# Tuning a nanobody against a RelE/ParE family toxin

The target is a type II toxin-antitoxin system RelE/ParE family toxin from Gammaproteobacteria, possibly a single domain of it.

Target sequence: MGNQSTTIRITKTFDNTVDSAISHLALYTNEDDVIDRVIALINHFETHVLDNPYIYSRCIELTQLGVASVREFNYDGFRILYEVQKNRDDSLTIEVLLLLLQNQSIQNQLIEHCLLYK

Starting nanobody: QVQLQESGGGLVQAGGSLRLSCKASGIKGIIREWTWYRQAPGKERELVALIEILGAGETVDSVKGRFTISRDNVQNTVYLEMNNLKPEDTAVYYCNAIVGAYGDEYWGQGTQVTVSS

A model of the two together, with the target as the first chain:
């Protein structure tokens, strides 16, 4: 009997990085094809992470910056960064943080989407 | 033009079931959030359920266990499975979609659900 209380939360930052990834790739290929790839990525991530939230490795870049709680899913040239939070009742919450392209700098994406002054 | 079209409403006996659908056409981008609302005669529009591009949907307490929201990200379609319907569920049901990170909001025209005792 698996954990029936695993939930996924997304952030506004994740939404922004999805838009950024689509806009960037659409410079080089058909935008509808990019959208289809992102939808496939999201569906594939959801299926696998709900089955086993801890299956994917920790993000090396963030670990080197002192943040060891973030895990990384790699698929089709994309990276999804997420955390797993264990709740008091032993249920799990998966916090989905960023969508990146494989060659993007995590630091620059954090500055652009998370740390920009308003 | 973005259009949201609800379907699946109708008349049903108490205890019965209905499945509402809402399909978005003309979308430029990714639908981030779907919401179902309802409005009974003489009442304010109220939230029923919501679902994001990732994760399971959520329903308000008054319909929890009876209604289930789901989506098909490929078909740009949201569903509301309504079970064990009660006369107080009688309302016009509206779908709502938020598109893109900056929150362009779209509404359907609504579909009538009538639950007879």
């Amino acid at each position: 009997m698996g954990n029936q209380s695993t939930t996924i939360r997304i952030t506004k930052t994740f939404d922004n990085t999805v838009d950024s990834a689509i806009s960037h790739l659409a410079l080089y290929t058909n935008e509808d094809d990019v959208i289809d790839r992102v939808i496939a990525l999201i569906n594939h991530f959801e299926t696998h992470v709900l089955d086993n939230p801890y299956i994917y490795s920790r993000c090396i870049e963030l670990t080197q910056l002192g943040v060891a709680s973030v895990r990384e899913f790699n698929y089709d040239g994309f990276r999804i960064l997420y955390e797993v939070q264990k709740n008091r009742d032993d249920s799990l919450t998966i916090e989905v943080l960023l969508l990146l392209l494989q060659n993007q700098s995590i630091q620059n994406q954090l500055i652009e989407h998370c740390l920009l002054y308003k | 033009q973005v259009q949201l079209q609800e379907s699946g409403g109708g008349l049903v006996q108490a205890g019965g079931s209905l499945r509402l659908s809402c399909k978005a056409s003309g979308i430029k981008g990714i639908i981030r959030e779907w919401t179902w609302y309802r409005q009974a005669p003489g009442k304010e529009r109220e939230l029923v359920a919501l679902i994001e591009i990732l994760g399971a949907g959520e329903t308000v307490d008054s319909v929890k266990g009876r209604f289930t929201i789901s989506r098909d990200n490929v078909q740009n379609t949201v569903y509301l499975e309504m079970n064990n319907l009660k006369p107080e569920d009688t309302a016009v049901y509206y779908c709502n979609a938020i598109v893109g990170a900056y929150g362009d909001e779209y509404w359907g025209q609504g579909t009538q659900v009538t639950v007879s005792s």

Residues are numbered sequentially along each chain, without an antibody numbering scheme. All structures and binding effects here are computed, not measured.

The site is mostly helical. The target's Ile8, Ile10, Phe14, Val18, Ile22, Ile35, Val38, Ile39, Ile42, Phe45 and Val96 form a hydrophobic surface, accompanied by polar Lys12, Asp15, Asn16, Asp19, Asn43 and Glu46. The binder starts with Ile30 of CDR1 and Ile53 and Leu54 of CDR2 on the hydrophobic part, and Arg32 of CDR1 and Ala101 of CDR3 near Asp19. Each trial mutates the best design so far, called the parent.

## Trial 1: Gly57Pro

The Gly57Pro variant is predicted to bind about as tightly as the parent. Neither glycine nor proline makes lasting contact with the target from this CDR2 position. Proline restricts the backbone, and the binder's Ile30 and Leu54 now reach target Ile39 and Ile8, respectively, but without evident benefit. The parent stays.

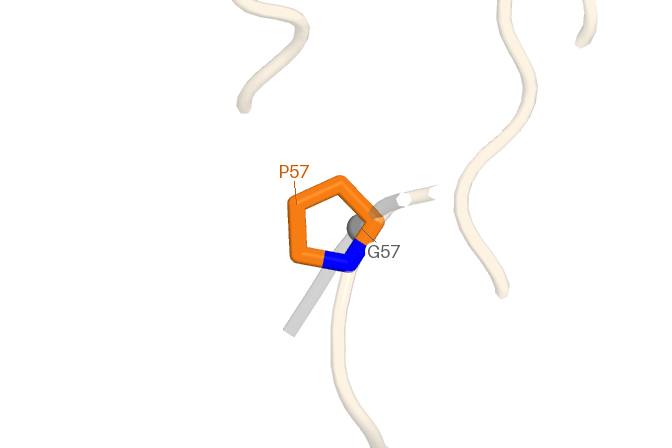
Gly57Pro, with no target residue near enough to draw; close-ups show old side chains in gray, new ones in orange and target residues in blue. In every panel, a dashed line is a polar contact in that particular model; only those that persist from model to model count as bonds in the text.

## Trial 2: Glu52Lys

Introducing Glu52Lys leaves predicted affinity about the same. Both side chains lie against target Ile10, which has no charge to pair with either. Elsewhere, binder Leu54 gains target Ile8, while Ile30 loses target Val38, Arg32 loses its salt bridge to target Asp15, and Ala101 loses its hydrogen bond to target Lys12. The mutation is not kept.

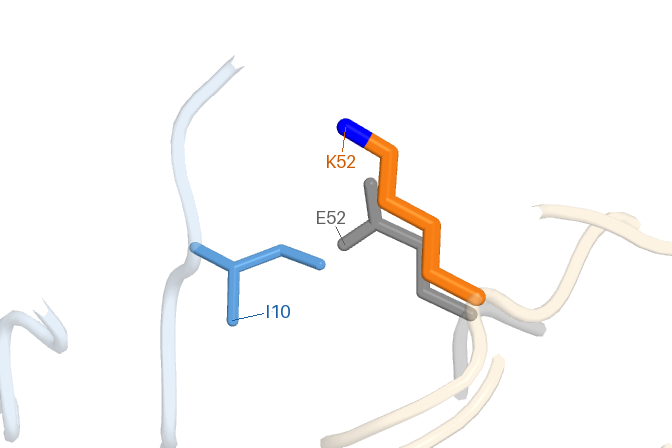
Glu52Lys beside target Ile10.

## Trial 3: Arg32Met and Gly57Pro

The computed effect of Arg32Met with Gly57Pro is an improvement. Arg32 forms salt bridges with target Asp15 and Asp19 and a hydrogen bond to the Asp15 backbone. Methionine gives these up but still rests against Asp15 and Val18. Since Gly57Pro alone is neutral, Arg32Met probably drives the gain: beside Val18, a nonpolar side chain may serve better than a charge that must shed water. Both mutations enter the parent.

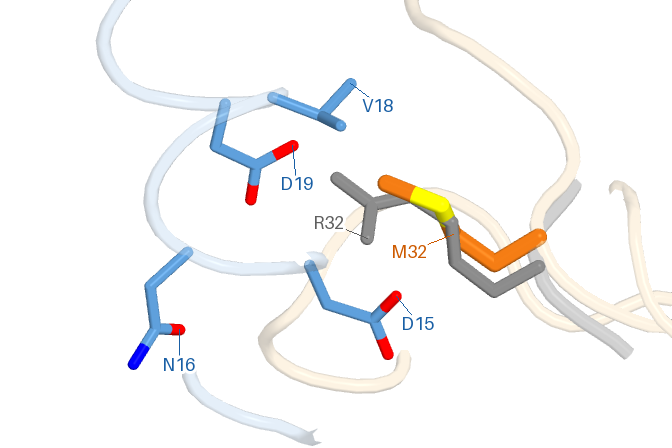
Arg32Met among target Asp15, Asn16, Val18 and Asp19.

## Trial 4: Pro57Gly, Ala101Pro and Tyr102Asp

For Pro57Gly, Ala101Pro and Tyr102Asp together, the prediction is worse binding. The backbone of Ala101 hydrogen-bonds to target Lys12 and Asp19. Proline, which has no amide hydrogen, loses both bonds and touches only Asp19. Asp102 gives up tyrosine's faint contacts, position 57 stays clear of the target, and binder Leu54 loses target Phe14. Proline at 101 is a plausible cause, though not isolated. The parent stays.

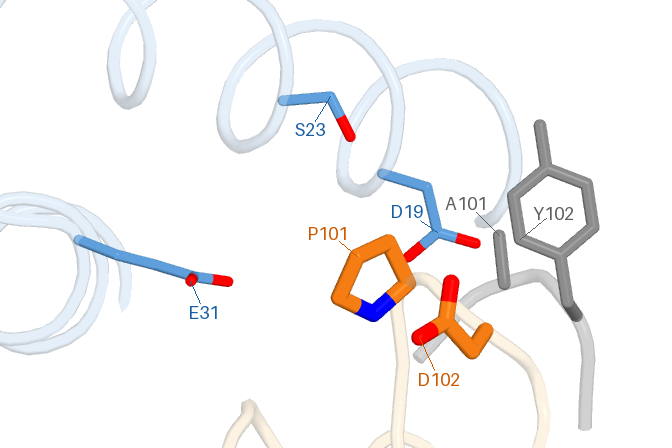
Ala101Pro and Tyr102Asp with target Asp19, Ser23 and Glu31, the old binder overlaid on the new pose.

## Trial 5: Glu52Arg, Ile53Phe and Ala101Tyr

In the variant with Glu52Arg, Ile53Phe and Ala101Tyr, predicted recognition of the target is far poorer. In the parent, these positions meet target Ile10, Ile42 and the helix around Asp19, respectively. The variant cannot be placed reliably, so its contacts are unknown. Aromatic rings may crowd spaces that fit isoleucine and alanine, but no single mutation can be blamed. None is kept.

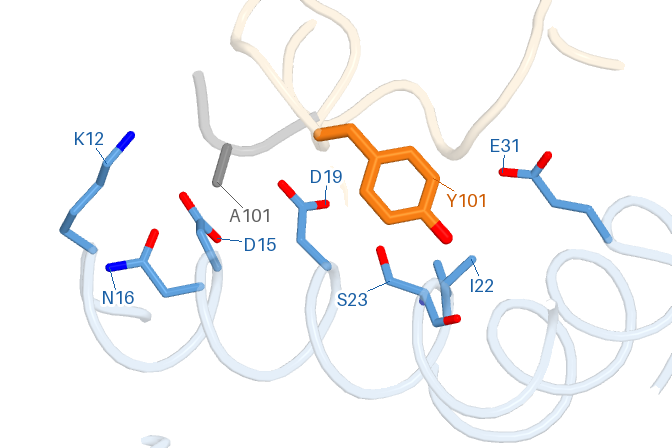
Ala101Tyr overlaid on the parent's pose, near target Lys12, Asp15, Asn16 and Asp19.

## Trial 6: Ile98Arg

The Ile98Arg variant is predicted to bind more tightly than the parent. Isoleucine at this CDR3 position has no lasting target contact, whereas the longer arginine forms a salt bridge with target Asp15, which lost its earlier partner with Arg32Met. That pairing apparently outweighs the nearby positive charge of target Lys12. Binder Ile30 also gains target Val18. Arg98 is carried forward.

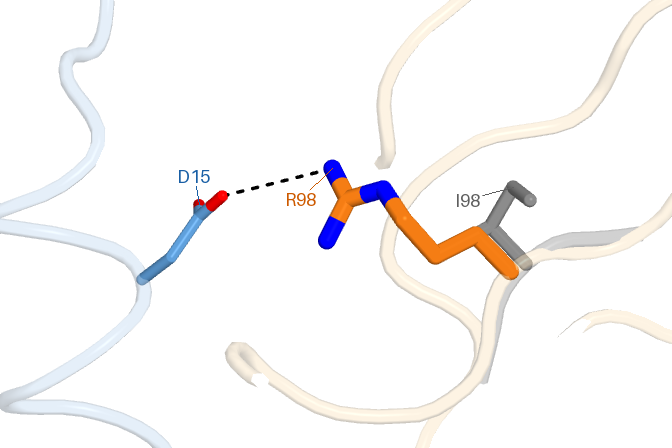
Ile98Arg with target Asp15.

## Trial 7: Glu52Arg

Introducing Glu52Arg on its own raises predicted affinity. Arginine lies against target Ile10 just as glutamate does, and forms no salt bridge. Binder Ile30 extends to target Ile35, but the contacts at 52 do not explain the gain. Nor is charge reversal an obvious answer, since lysine was neutral in an earlier parent. Arg52 is kept.

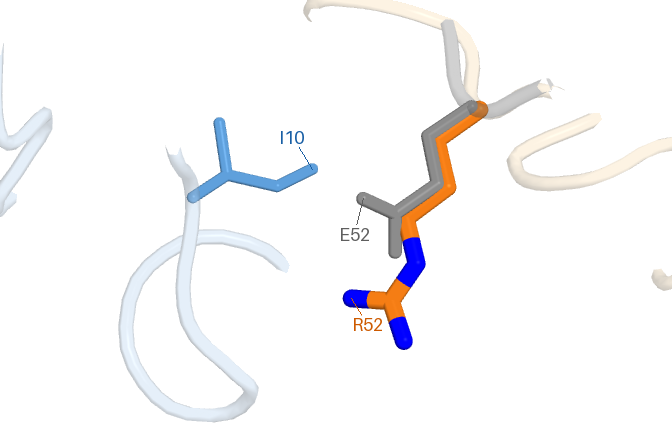
Glu52Arg beside target Ile10.

## Trial 8: Gly55Ser

Against the parent, the computed effect of Gly55Ser is a reduction in binding. The Gly55 backbone hydrogen-bonds to target Glu46. Serine instead bonds to the backbone of target Ile8 and touches Ile10, while binder Ala56 gains contact with target Thr7 and a backbone bond to Ile8. These additions do not compensate, perhaps because glycine allows a better loop shape for reaching Glu46. Gly55 stays.

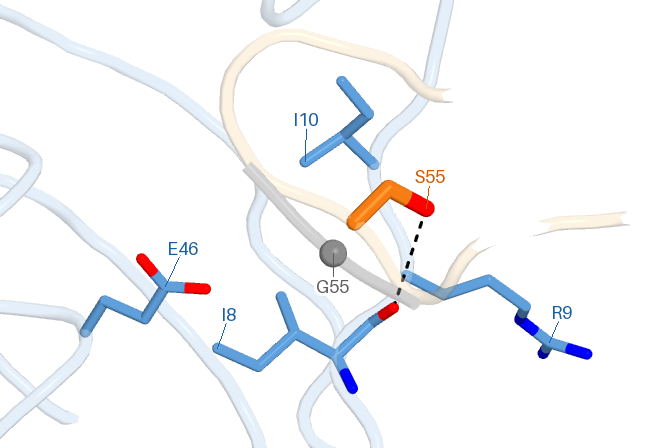
Gly55Ser with target Ile8, Arg9, Ile10 and Glu46.

## Trial 9: Arg52Lys

The short version for Arg52Lys: likely no change in predicted binding. Lysine preserves the positive charge and the contact with target Ile10, presumably through its hydrocarbon stem. Arginine's guanidinium group therefore seems dispensable in this parent, although lysine's earlier tie with glutamate argues against a simple charge rule. The parent retains Arg52.

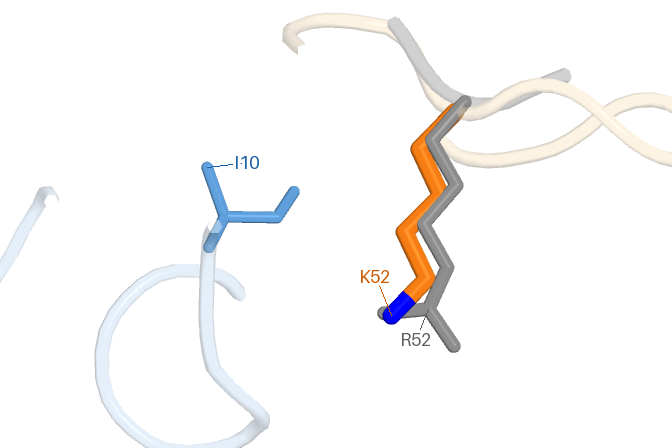
Arg52Lys beside target Ile10.

## Trial 10: Ala56Gly, Tyr102Asp and Asp104Glu

With Ala56Gly, Tyr102Asp and Asp104Glu, modelled recognition of the target is better. In the current parent, Tyr102 lies against target Asn16 and hydrogen-bonds to it; aspartate loses this and only grazes target Lys12 and Asp19. Position 56 skims target Ile8 before and after, and position 104 has no lasting contact either way. The contacts leave the gain unexplained, and credit cannot be divided. All three mutations are carried forward.

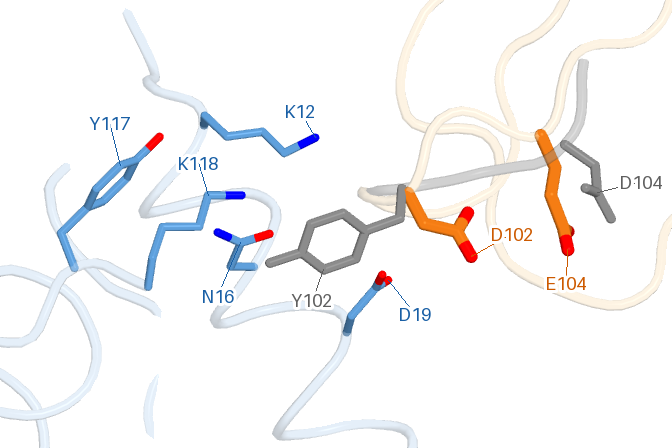
Tyr102Asp and Asp104Glu with target Lys12, Asn16, Asp19, Tyr117 and Lys118.

## Trial 11: Gly100Asp

The Gly100Asp variant is expected to bind less tightly than the parent. Gly100 in CDR3 only brushes target Asp19. Aspartate presses against it, bringing two negative charges together, and repulsion is the likely cost. Binder Ile30 also loses target Val38. Gly100 stays.

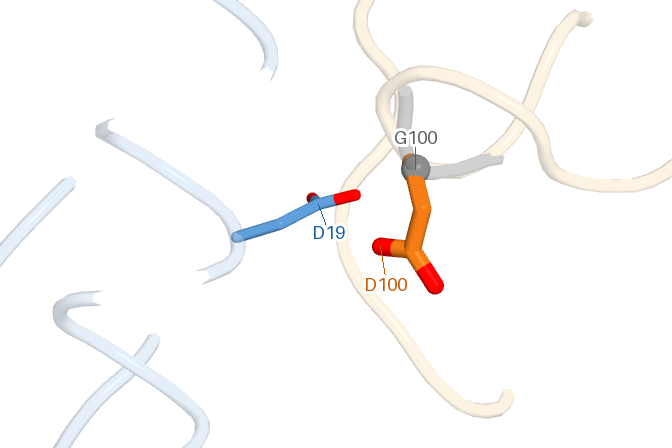
Gly100Asp next to target Asp19.

## Trial 12: Ala101His

Introducing Ala101His lowers predicted affinity. Alanine nestles against target Asp15 and Asn16 while its backbone hydrogen-bonds to Asp19. Histidine keeps that bond but loses the close fit to the other two residues, suggesting that a ring is too bulky to sit where the methyl group does. Ala101 stays.

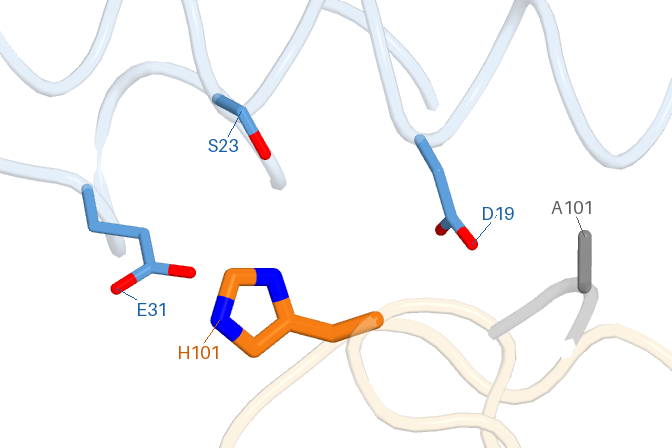
Ala101His with target Asp19, Ser23 and Glu31, the old binder overlaid on the new pose.

## Trial 13: Ile30Tyr, Ile53Thr and Leu54Tyr

The computed effect of Ile30Tyr, Ile53Thr and Leu54Tyr is a large reduction in binding. In the parent, Ile30 covers target Val18, Ile22, Ile35, Val38 and Ile39, and Ile53 meets Ile42. Leu54 sits among target Ile8, Ile10, Phe14, Ile42, Phe45, Glu46 and Val96. No trustworthy binding arrangement emerges for the variant. Bulky tyrosines and a smaller, polar threonine probably suit this hydrophobic surface poorly, though their separate effects are unknown. The parent stays.

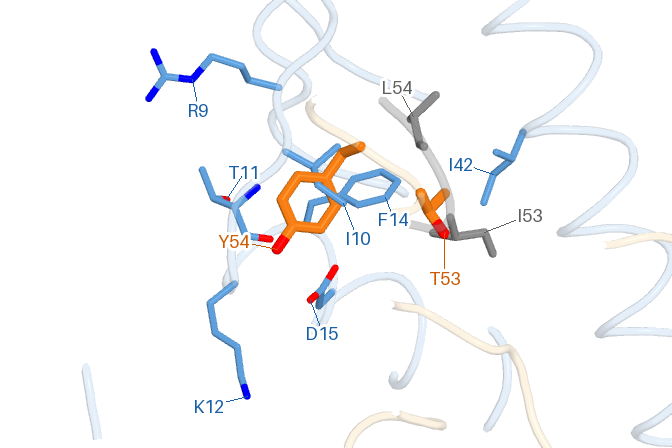
Leu54Tyr and Ile53Thr overlaid on the parent's pose, near target Ile10, Phe14, Asp15 and Ile42.

## Trial 14: Gly56Asp, Arg98His and Ala101Ile

For Gly56Asp, Arg98His and Ala101Ile, the prediction is much worse binding. Histidine, shorter than arginine and mostly uncharged, loses the salt bridge to target Asp15. Ile101 touches target Asp15, Asn16 and Asp19 but lacks alanine's backbone bond to Asp19. Asp56 meets target Thr7 where glycine skimmed Ile8, and binder Ile30 loses target Val38. The lost polar bonds plausibly share the blame. None of the mutations is kept.

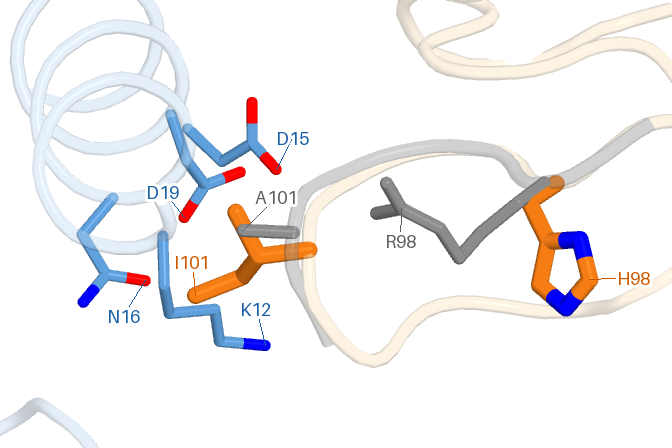
Ala101Ile and Arg98His with target Lys12, Asp15, Asn16 and Asp19.

## Trial 15: Gly29Lys, Leu54Met and Gly100Ala

With Gly29Lys, Leu54Met and Gly100Ala, predicted recognition is poorer. Met54 reaches the same target residues as leucine, Lys29 grazes target Ile35 as glycine does, and Ala100 brushes target Asp15 as well as Asp19. Binder Lys28 gains a salt bridge with target Asp32, and binder Met32 reaches target Phe14. However, Ile30 loses target Val18, and Ala101 loses target Asp15 and its bond to Asp19. The added methyl at 100 may displace its neighbour, but is not tested alone. The parent stays.

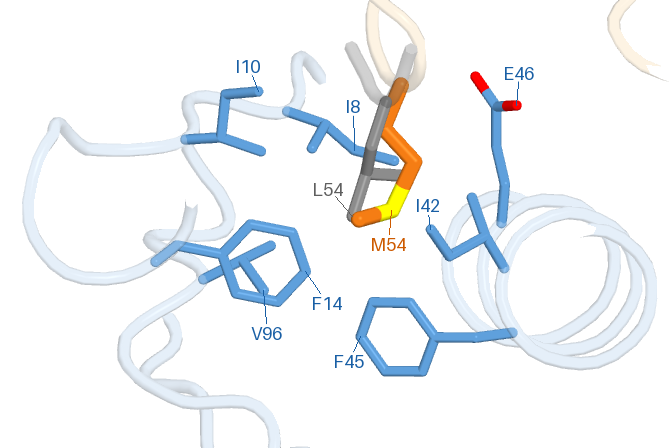
Leu54Met among target Ile8, Ile10, Phe14, Ile42, Phe45, Glu46 and Val96.

## Trial 16: Gly100Tyr, Ala101Tyr and Asp102Phe

The variant with Gly100Tyr, Ala101Tyr and Asp102Phe is predicted to bind far less tightly than the parent. Tyr100 gains close contact with target Asp19 and Ile22, but Tyr101 only grazes target Asp19 and Glu31, losing alanine's fit and backbone bond. Phe102 has no lasting contact, and binder Ile30 loses target Val18. Three adjacent rings probably keep CDR3 from settling against the helix. None is kept.

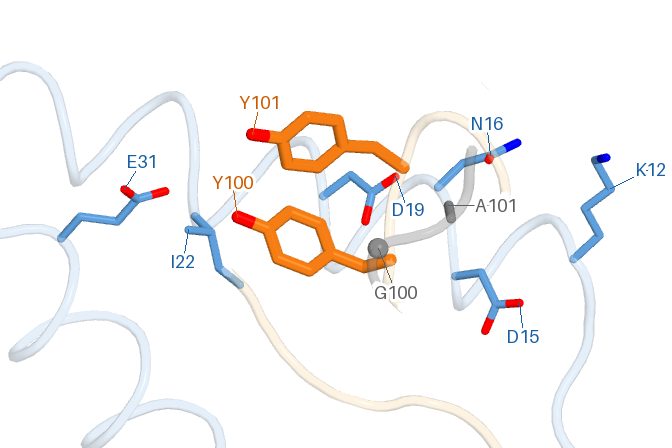
Ala101Tyr and Gly100Tyr near target Asp15, Asn16, Asp19, Ile22 and Glu31.

## The final design and what the target favors

The best design is the variant from trial 10, predicted to bind far better than the start, with a confidently modelled interface. It carries Arg32Met, Glu52Arg, Ala56Gly, Gly57Pro, Ile98Arg, Tyr102Asp and Asp104Glu.

Final nanobody: QVQLQESGGGLVQAGGSLRLSCKASGIKGIIMEWTWYRQAPGKERELVALIRILGGPETVDSVKGRFTISRDNVQNTVYLEMNNLKPEDTAVYYCNARVGADGEEYWGQGTQVTVSS

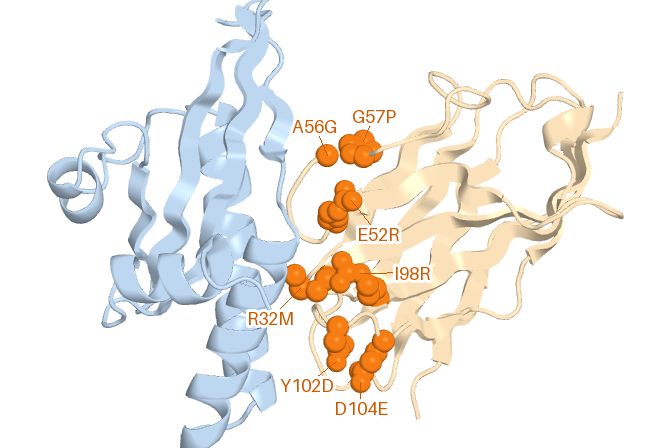
The final complex, with the target pale blue, the binder pale orange and side chains that differ from the start as orange spheres.

The predictions favor aliphatic side chains on the target's hydrophobic surface: binder Ile30, Ile53 and Leu54, with Met32 beside target Val18. Around them, binder Arg98 pairs with target Asp15, and the backbones of Gly55 and Ala101 bond to target Glu46 and Asp19, respectively. Framework Arg71 and Asn73, never mutated here, engage target Glu46 and Asn43. Position 52, against target Ile10, accepts arginine or lysine in the improved binder.

The predictions also favor keeping positions 55, 100 and 101 small. They argue against an acid at 100 beside target Asp19, against losing the salt bridge at 98, and against aromatic rings at 30, 53, 54, 100 or 101, although most of that evidence on rings comes from combined mutations.